# Side-chain edits in a minibinder against a winged helix-turn-helix transcriptional regulator

An arginine stands out from a lysine-rich helix of the target, a winged helix-turn-helix transcriptional regulator, and meets two glutamates and a phenylalanine of a 64-residue minibinder. All structures and binding effects described here are computed, not measured.

Target sequence: MMSDDDFDLTLFLPYLLNQAAEASSMQFQQFYKDRYGMLRTEWRVLFHLGLYGQMTARDIGFRAKMHKTKISRAVQKLSERRFVSRARDDEDRRVERLSLTAQGRAAYRDLYAVAQRYDAELTAGMTQGERHALRQLLVKLQDRGSTSGDRNSGKTAGRT

Starting binder sequence: MTIEEVADEFLQEITEEEMDEMVDSLPGDPWYLDFEDIEGYEVLRFSGYVFVVDGDIVRVYKRK

A model of the two together, with the target as the first chain:
């Protein structure tokens, strides 16, 4: 049954990517949990507000691919920490715009700096060429997972 | 404020995933959700229901 050309499932890229993502991110998650008591969903909201500025919950839901209940819960916790401010439209109380406070911006900048150092350490054993190739290849895989015109393997069939 | 002040008859226990599905299926503004902290629980009042997050489960009540 097995041949010299048989595929090795331990090298199946979706599996390797999932394993690598889990292994590589765990310590960073522990960092924002330990320093700020922050859950992953709260970090994801903080992260998007830091990157894109003021957003509605709907905007965050679409960009972060988060369910609206998880966003609402995260916003409540971030507001309690005084990291996020809410502004409701005077004419339509159902429109809520979210933004980082000064304290929230400071936490974002702190975690951004930590992420930079973490990323450098994560790749320290790689050459500059390897780091570049890795990122380029991951972006290529990400693009193949979209519906934007690549018809070879199509969607994210190789991603979990 | 207490959960008893906002919730009537207990209806069922569900998972968080099931709560998300209910919220998606119920009438109301799907992006106007406002979780509150009541008695140390995360509580959502939405579309005739009260959802009380209690650890790994969500208790669903009829809304007063």

That arginine is target Arg73. The binder approaches the surrounding site with its first helix, a loop and its third strand. Each trial edits the best binder so far, called the working design.

## Trial 1: Asp20 to Glu

Binder Asp20, in helix 1, rests against target His67, hydrogen-bonds to Thr69 and forms a salt bridge with Lys70. Changing it to Glu is predicted to leave the binder about as potent as the working design. Glu20 keeps the bridge and trades the Thr69 bond for a backbone hydrogen bond with His67, perhaps an even exchange. Asp20 stays.

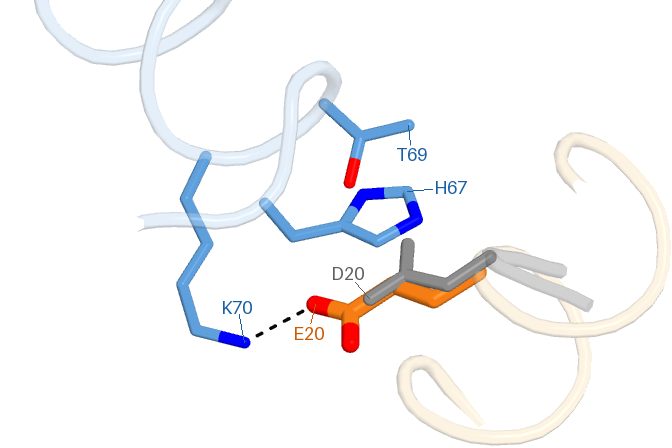
Asp20 to Glu, with the old side chain gray, the new one orange, and target His67, Thr69 and Lys70 blue. These views use one predicted model apiece and draw its polar contacts as dashes; the text follows the consensus of the predictions, so the two can differ.

## Trial 2: Thr15 to Asn

Binder Thr15, in strand 1, makes no lasting target contact. When introduced, Thr15 to Asn has essentially no effect on predicted binding. Asn15 also stays clear of the target, which probably explains the result, and is not kept.

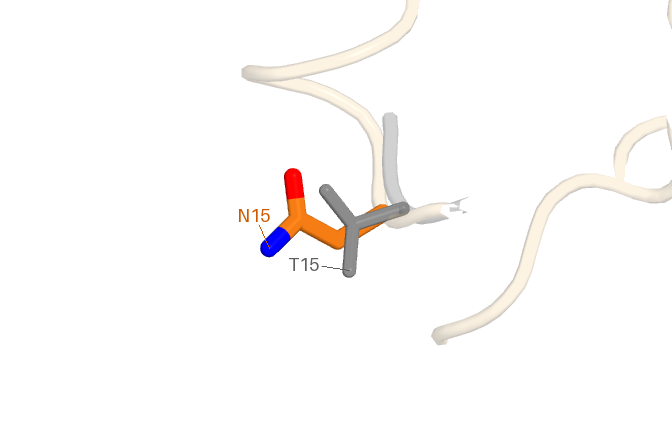
Thr15 to Asn, with no target residue near enough to draw.

## Trial 3: Tyr32 to Phe and Glu42 to Asp

Binder Tyr32, in the loop, hydrogen-bonds to target Arg88 and touches Arg94. Binder Glu42, in strand 3, lies against target Arg73 and Lys77, pairing with the arginine. In modelled binding, Phe32 and Asp42 together put the binder on par with the working design. Phe32 touches only Arg94, while Asp42 bridges both Arg73 and Lys77 but no longer packs against them. Gains and losses may cancel, and neither edit is kept.

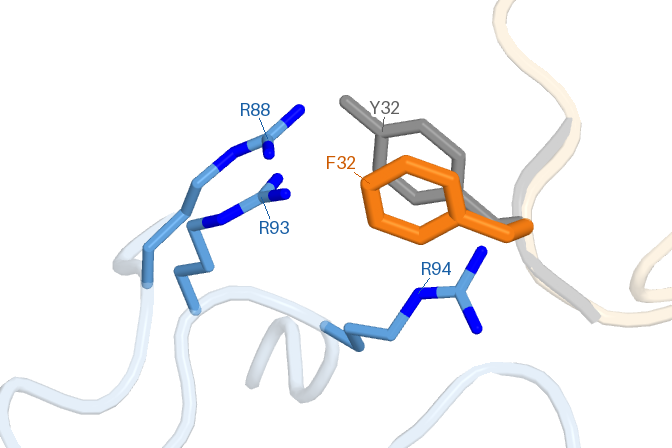
Tyr32 to Phe beside target Arg88, Arg93 and Arg94.

## Trial 4: Glu42 to Gln

Here binder Glu42, the salt-bridge partner of target Arg73, becomes Gln. Predicted binding is enhanced. Gln42 retains the packing and hydrogen-bonds to Arg73, its backbone and Gln76. An amide can donate hydrogen bonds as well as accept them, which may suit this spot better than the carboxylate of Glu or Asp. The edit is carried forward.

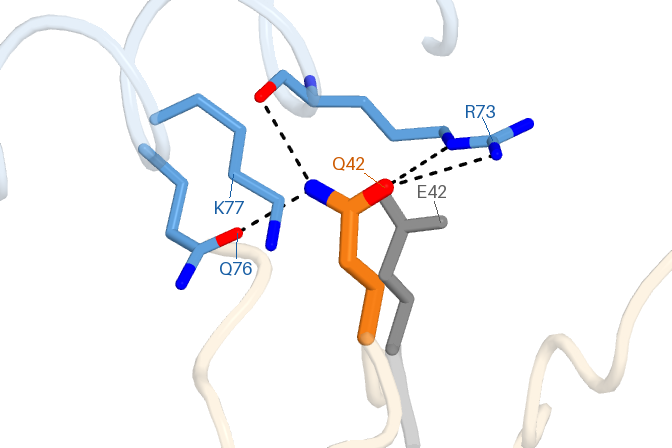
Glu42 to Gln beside target Arg73, Gln76 and Lys77.

## Trial 5: Phe35 to Asn and Gln42 to Asp

Binder Phe35, in the loop, covers target Thr69, Ser72 and Arg73, while binder Gln42 bonds to Arg73 and Gln76. Following their change to Asn and Asp, the complex shows impaired predicted binding. The variant cannot be placed reliably on the target, so lost ring packing and lost amide bonds are only possible causes. Both edits are dropped.

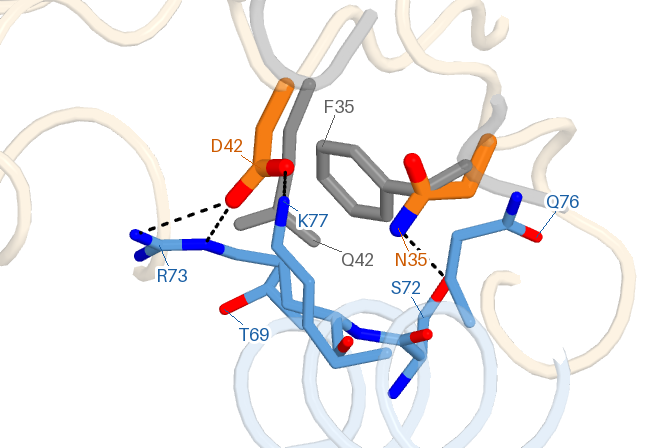
Phe35 to Asn and Gln42 to Asp beside target Thr69, Ser72, Arg73, Gln76 and Lys77.

## Trial 6: Tyr32 to Phe

In the working design, binder Tyr32 touches only target Arg94. Tyr32 to Phe is expected to leave the binder about equally potent. The ring now meets Arg88 instead, and the hydroxyl appears dispensable. Tyr32 stays.

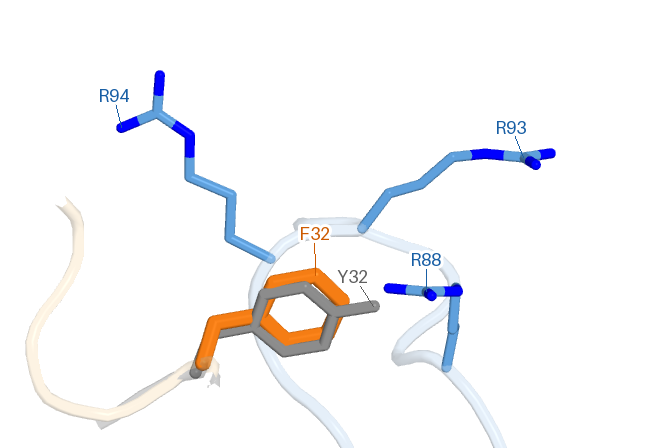
Tyr32 to Phe near target Arg88, Arg93 and Arg94.

## Trial 7: Asp20 to Glu and Pro30 to Asp

Binder Asp20 contacts target His67, Thr69 and Lys70, and binder Pro30, in the loop, leans on target Lys68. When introduced together, Glu20 and Asp30 greatly improve predicted binding. Glu20 holds His67 and Lys70, Asp30 makes a backbone hydrogen bond with Lys68, and binder Tyr32 gains contact with target Ala57, Ser72 and Val75. Glu20 alone was neutral earlier, so replacing the proline may let the loop settle better, but Asp30 is untested alone. Both edits are carried forward.

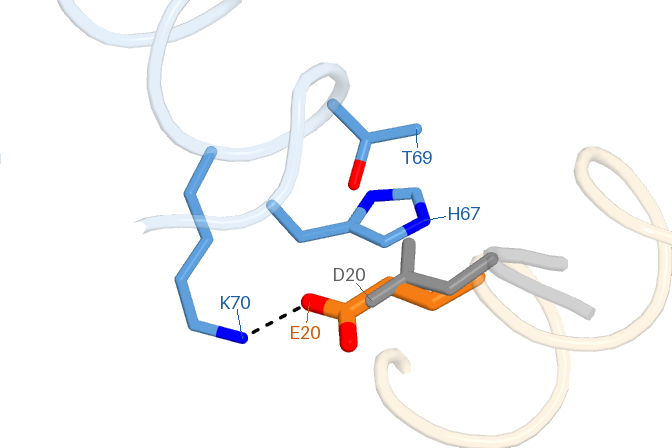
Asp20 to Glu beside target His67, Thr69 and Lys70.

## Trial 8: Glu16 to Asp

Binder Glu16, in helix 1, pairs with target Arg73. In computed binding, shortening it to Asp leaves the binder level with the working design. The salt bridge survives, suggesting that either acid can reach. Glu16 stays.

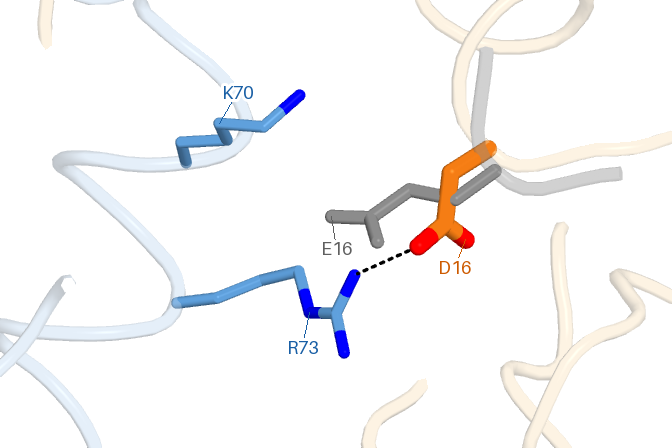
Glu16 to Asp beside target Lys70 and Arg73.

## Trial 9: Phe35 to Leu

Here Leu replaces binder Phe35, which now spans target Thr69, Ser72, Arg73 and Gln76. Predicted binding is diminished. Leu35 reaches only Ser72 and Arg73, so the broader ring probably covers this helix face better. Phe35 stays.

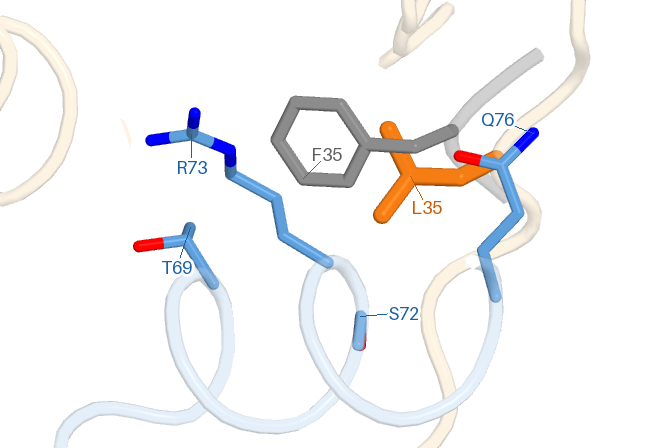
Phe35 to Leu beside target Thr69, Ser72, Arg73 and Gln76.

## Trial 10: Glu20 to Tyr and Gln42 to Phe

Binder Glu20 pairs with target Lys70, and binder Gln42 bonds to target Arg73 and Gln76. Following their change to Tyr and Phe, modelled binding is severely impaired. No dependable structure results, but the rings presumably cannot replace the salt bridge and amide bonds. Neither edit is kept.

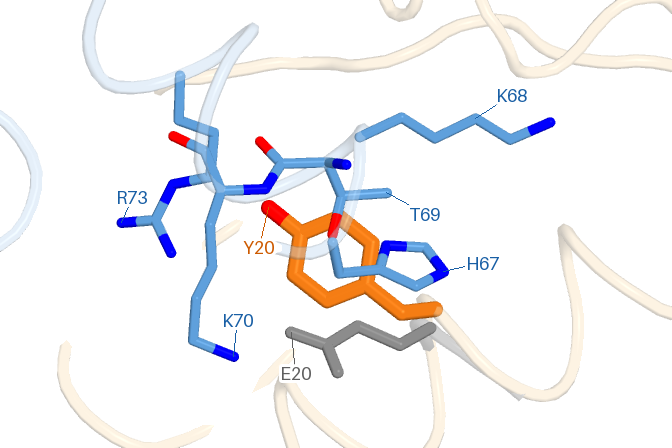
Glu20 to Tyr, laid onto the earlier design's pose, with target His67, Lys68, Thr69, Lys70 and Arg73.

## Trial 11: Met19 to Phe and Pro27 to Ala

In binder helix 1, Met19 grazes target Thr69 and Pro27 has no stable target contact. Phe19 and Ala27 together are predicted to render the binder more potent. Phe19 sits against Thr69, Ala27 brushes Lys68, and binder Val23 and Gly28 also gain contacts with that lysine, although binder Tyr32 loses those gained in trial 7. Fuller packing, a relaxed helix end or both may contribute. Both edits are carried forward.

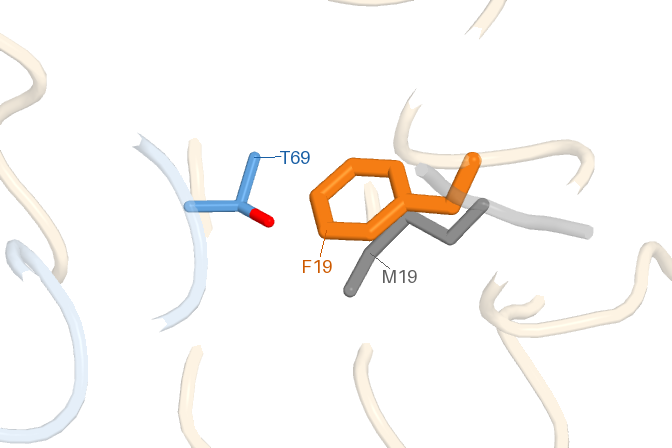
Met19 to Phe beside target Thr69.

## Trial 12: Glu16 to Lys and Asp24 to Leu

Binder Glu16 now bridges target Lys70 and Arg73, and binder Asp24, also in helix 1, hydrogen-bonds to target His67. When introduced together, Lys16 and Leu24 greatly impair predicted binding. Their contacts are uncertain, but lysine could repel the basic target helix, and leucine's side chain cannot hydrogen-bond. Both are dropped.

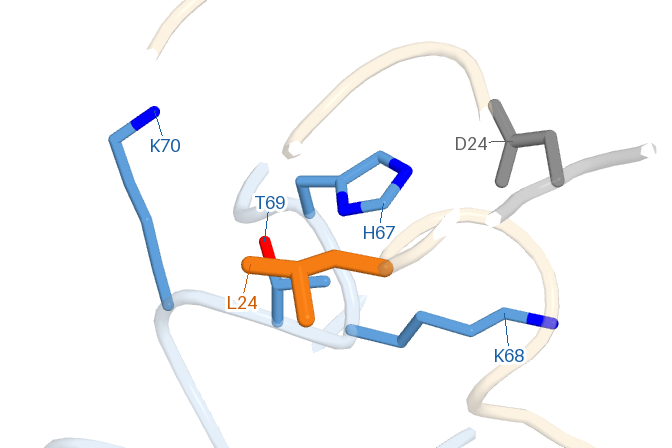
Asp24 to Leu, laid onto the earlier design's pose, with target His67, Lys68, Thr69 and Lys70.

## Trial 13: Asp37 to Ser

Binder Asp37, in strand 2, lies near the like-charged target Glu80. In predicted binding, Asp37 to Ser leaves the binder on par with the working design. Ser37 only skims Gln76 and Glu80, and the repulsion it removes seems to cost little. Asp37 stays.

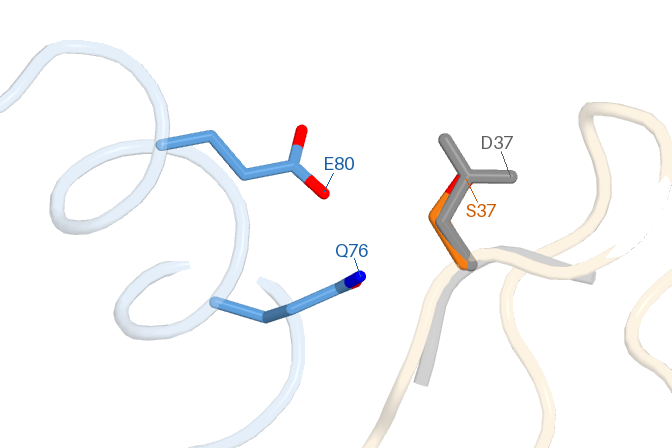
Asp37 to Ser beside target Gln76 and Glu80.

## Trial 14: Glu20 to Asp and Gln42 to Glu

Here two binder residues revert: Glu20, which contacts target His67 and Lys70, and Gln42, which bonds to target Arg73 and Gln76. Computed binding is diminished. Asp20 regains its Thr69 bond, while Glu42 exchanges the amide's hydrogen bonds for a salt bridge with Arg73. Trials 1 and 4 point to position 42 as the likelier cause. Neither edit is kept.

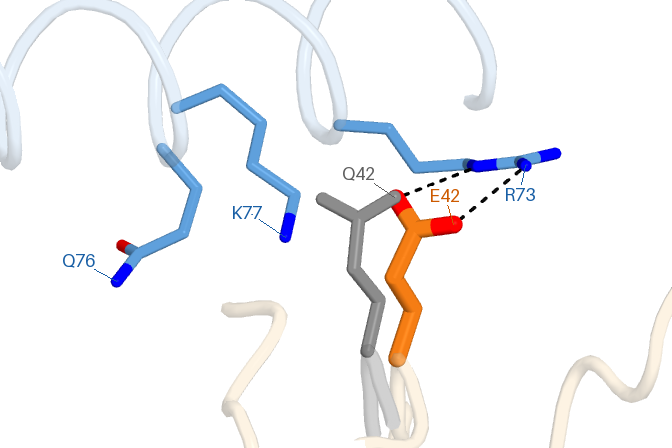
Gln42 to Glu beside target Arg73, Gln76 and Lys77.

## Trial 15: Trp31 to Tyr and Gln42 to Glu

Binder Trp31, in the loop, nestles against target Ala57, Arg58, Gly61 and Lys68, while binder Gln42 engages Arg73, Gln76 and Lys77. Following their change to Tyr and Glu, the complex shows weaker predicted binding. Tyr31 loses only Gly61, and Glu42 again forfeits the amide bonds. The latter could explain the decline, so the smaller ring's effect is unresolved. Both are dropped.

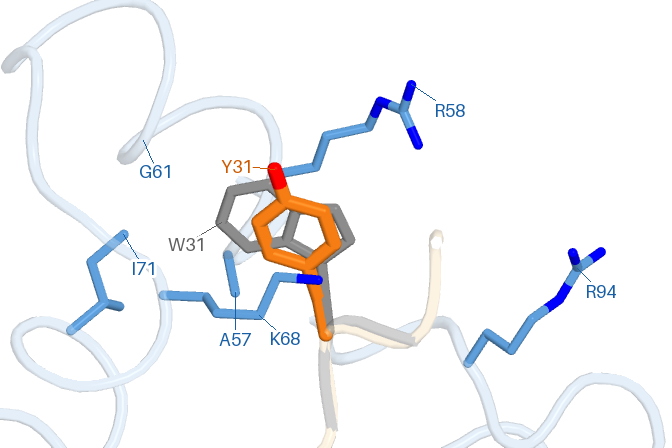
Trp31 to Tyr beside target Ala57, Arg58, Gly61, Lys68, Ile71 and Arg94.

## Trial 16: Glu20 to Trp and Phe35 to Gln

Binder Glu20 holds target His67 and Lys70, and binder Phe35 covers target Ser72, Arg73 and Gln76. Trp20 and Gln35 together are expected to render the binder far less potent. No trustworthy binding arrangement emerges, though losing both a salt bridge and ring packing is a plausible cause. Neither edit is kept.

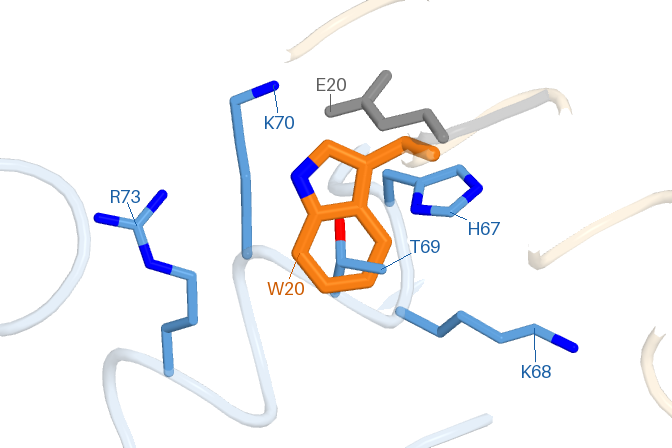
Glu20 to Trp, laid onto the earlier design's pose, with target His67, Lys68, Thr69, Lys70 and Arg73.

## The resulting design

The best design comes from trial 11 and carries Met19 to Phe, Asp20 to Glu, Pro27 to Ala, Pro30 to Asp and Glu42 to Gln. Its interface is modelled with confidence, and its predicted binding far exceeds that of the starting design.

Final binder sequence: MTIEEVADEFLQEITEEEFEEMVDSLAGDDWYLDFEDIEGYQVLRFSGYVFVVDGDIVRVYKRK

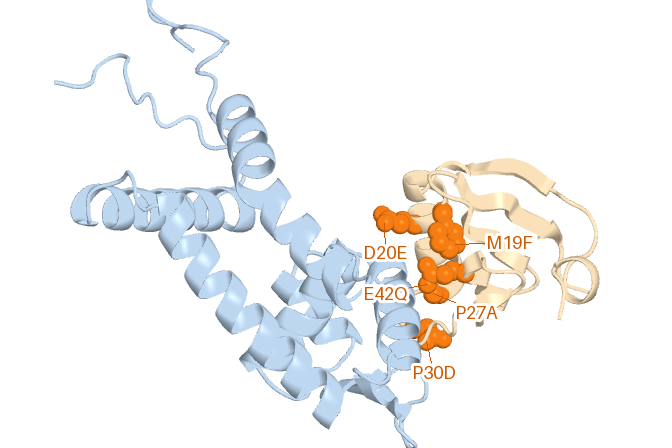
The final complex, with the target pale blue, the binder pale orange and side chains that differ from the start as orange spheres.

## What this target wants from a binder

The predictions favor acids at binder positions 16, 20 and 24, facing target His67, Lys70 and Arg73, with either Asp or Glu serving at 16 and 20. At binder position 42, however, they favor neutral, hydrogen-bonding Gln over an acid, despite the basic neighbors.

They also favor Phe over Leu at binder position 35, against the target helix. Phe19 with Ala27, and Glu20 with Asp30, are supported as pairs, each replacing a binder proline near target Lys68. Binder Trp31, Leu33 and Asp34 add loop contacts whose separate worth is untested, while positions 15, 32 and 37 tolerate the edits tried.

The predictions argue against making binder position 35 polar, placing rings at 20 or 42, and combining Lys16 with Leu24, although each of these warnings rests on paired edits.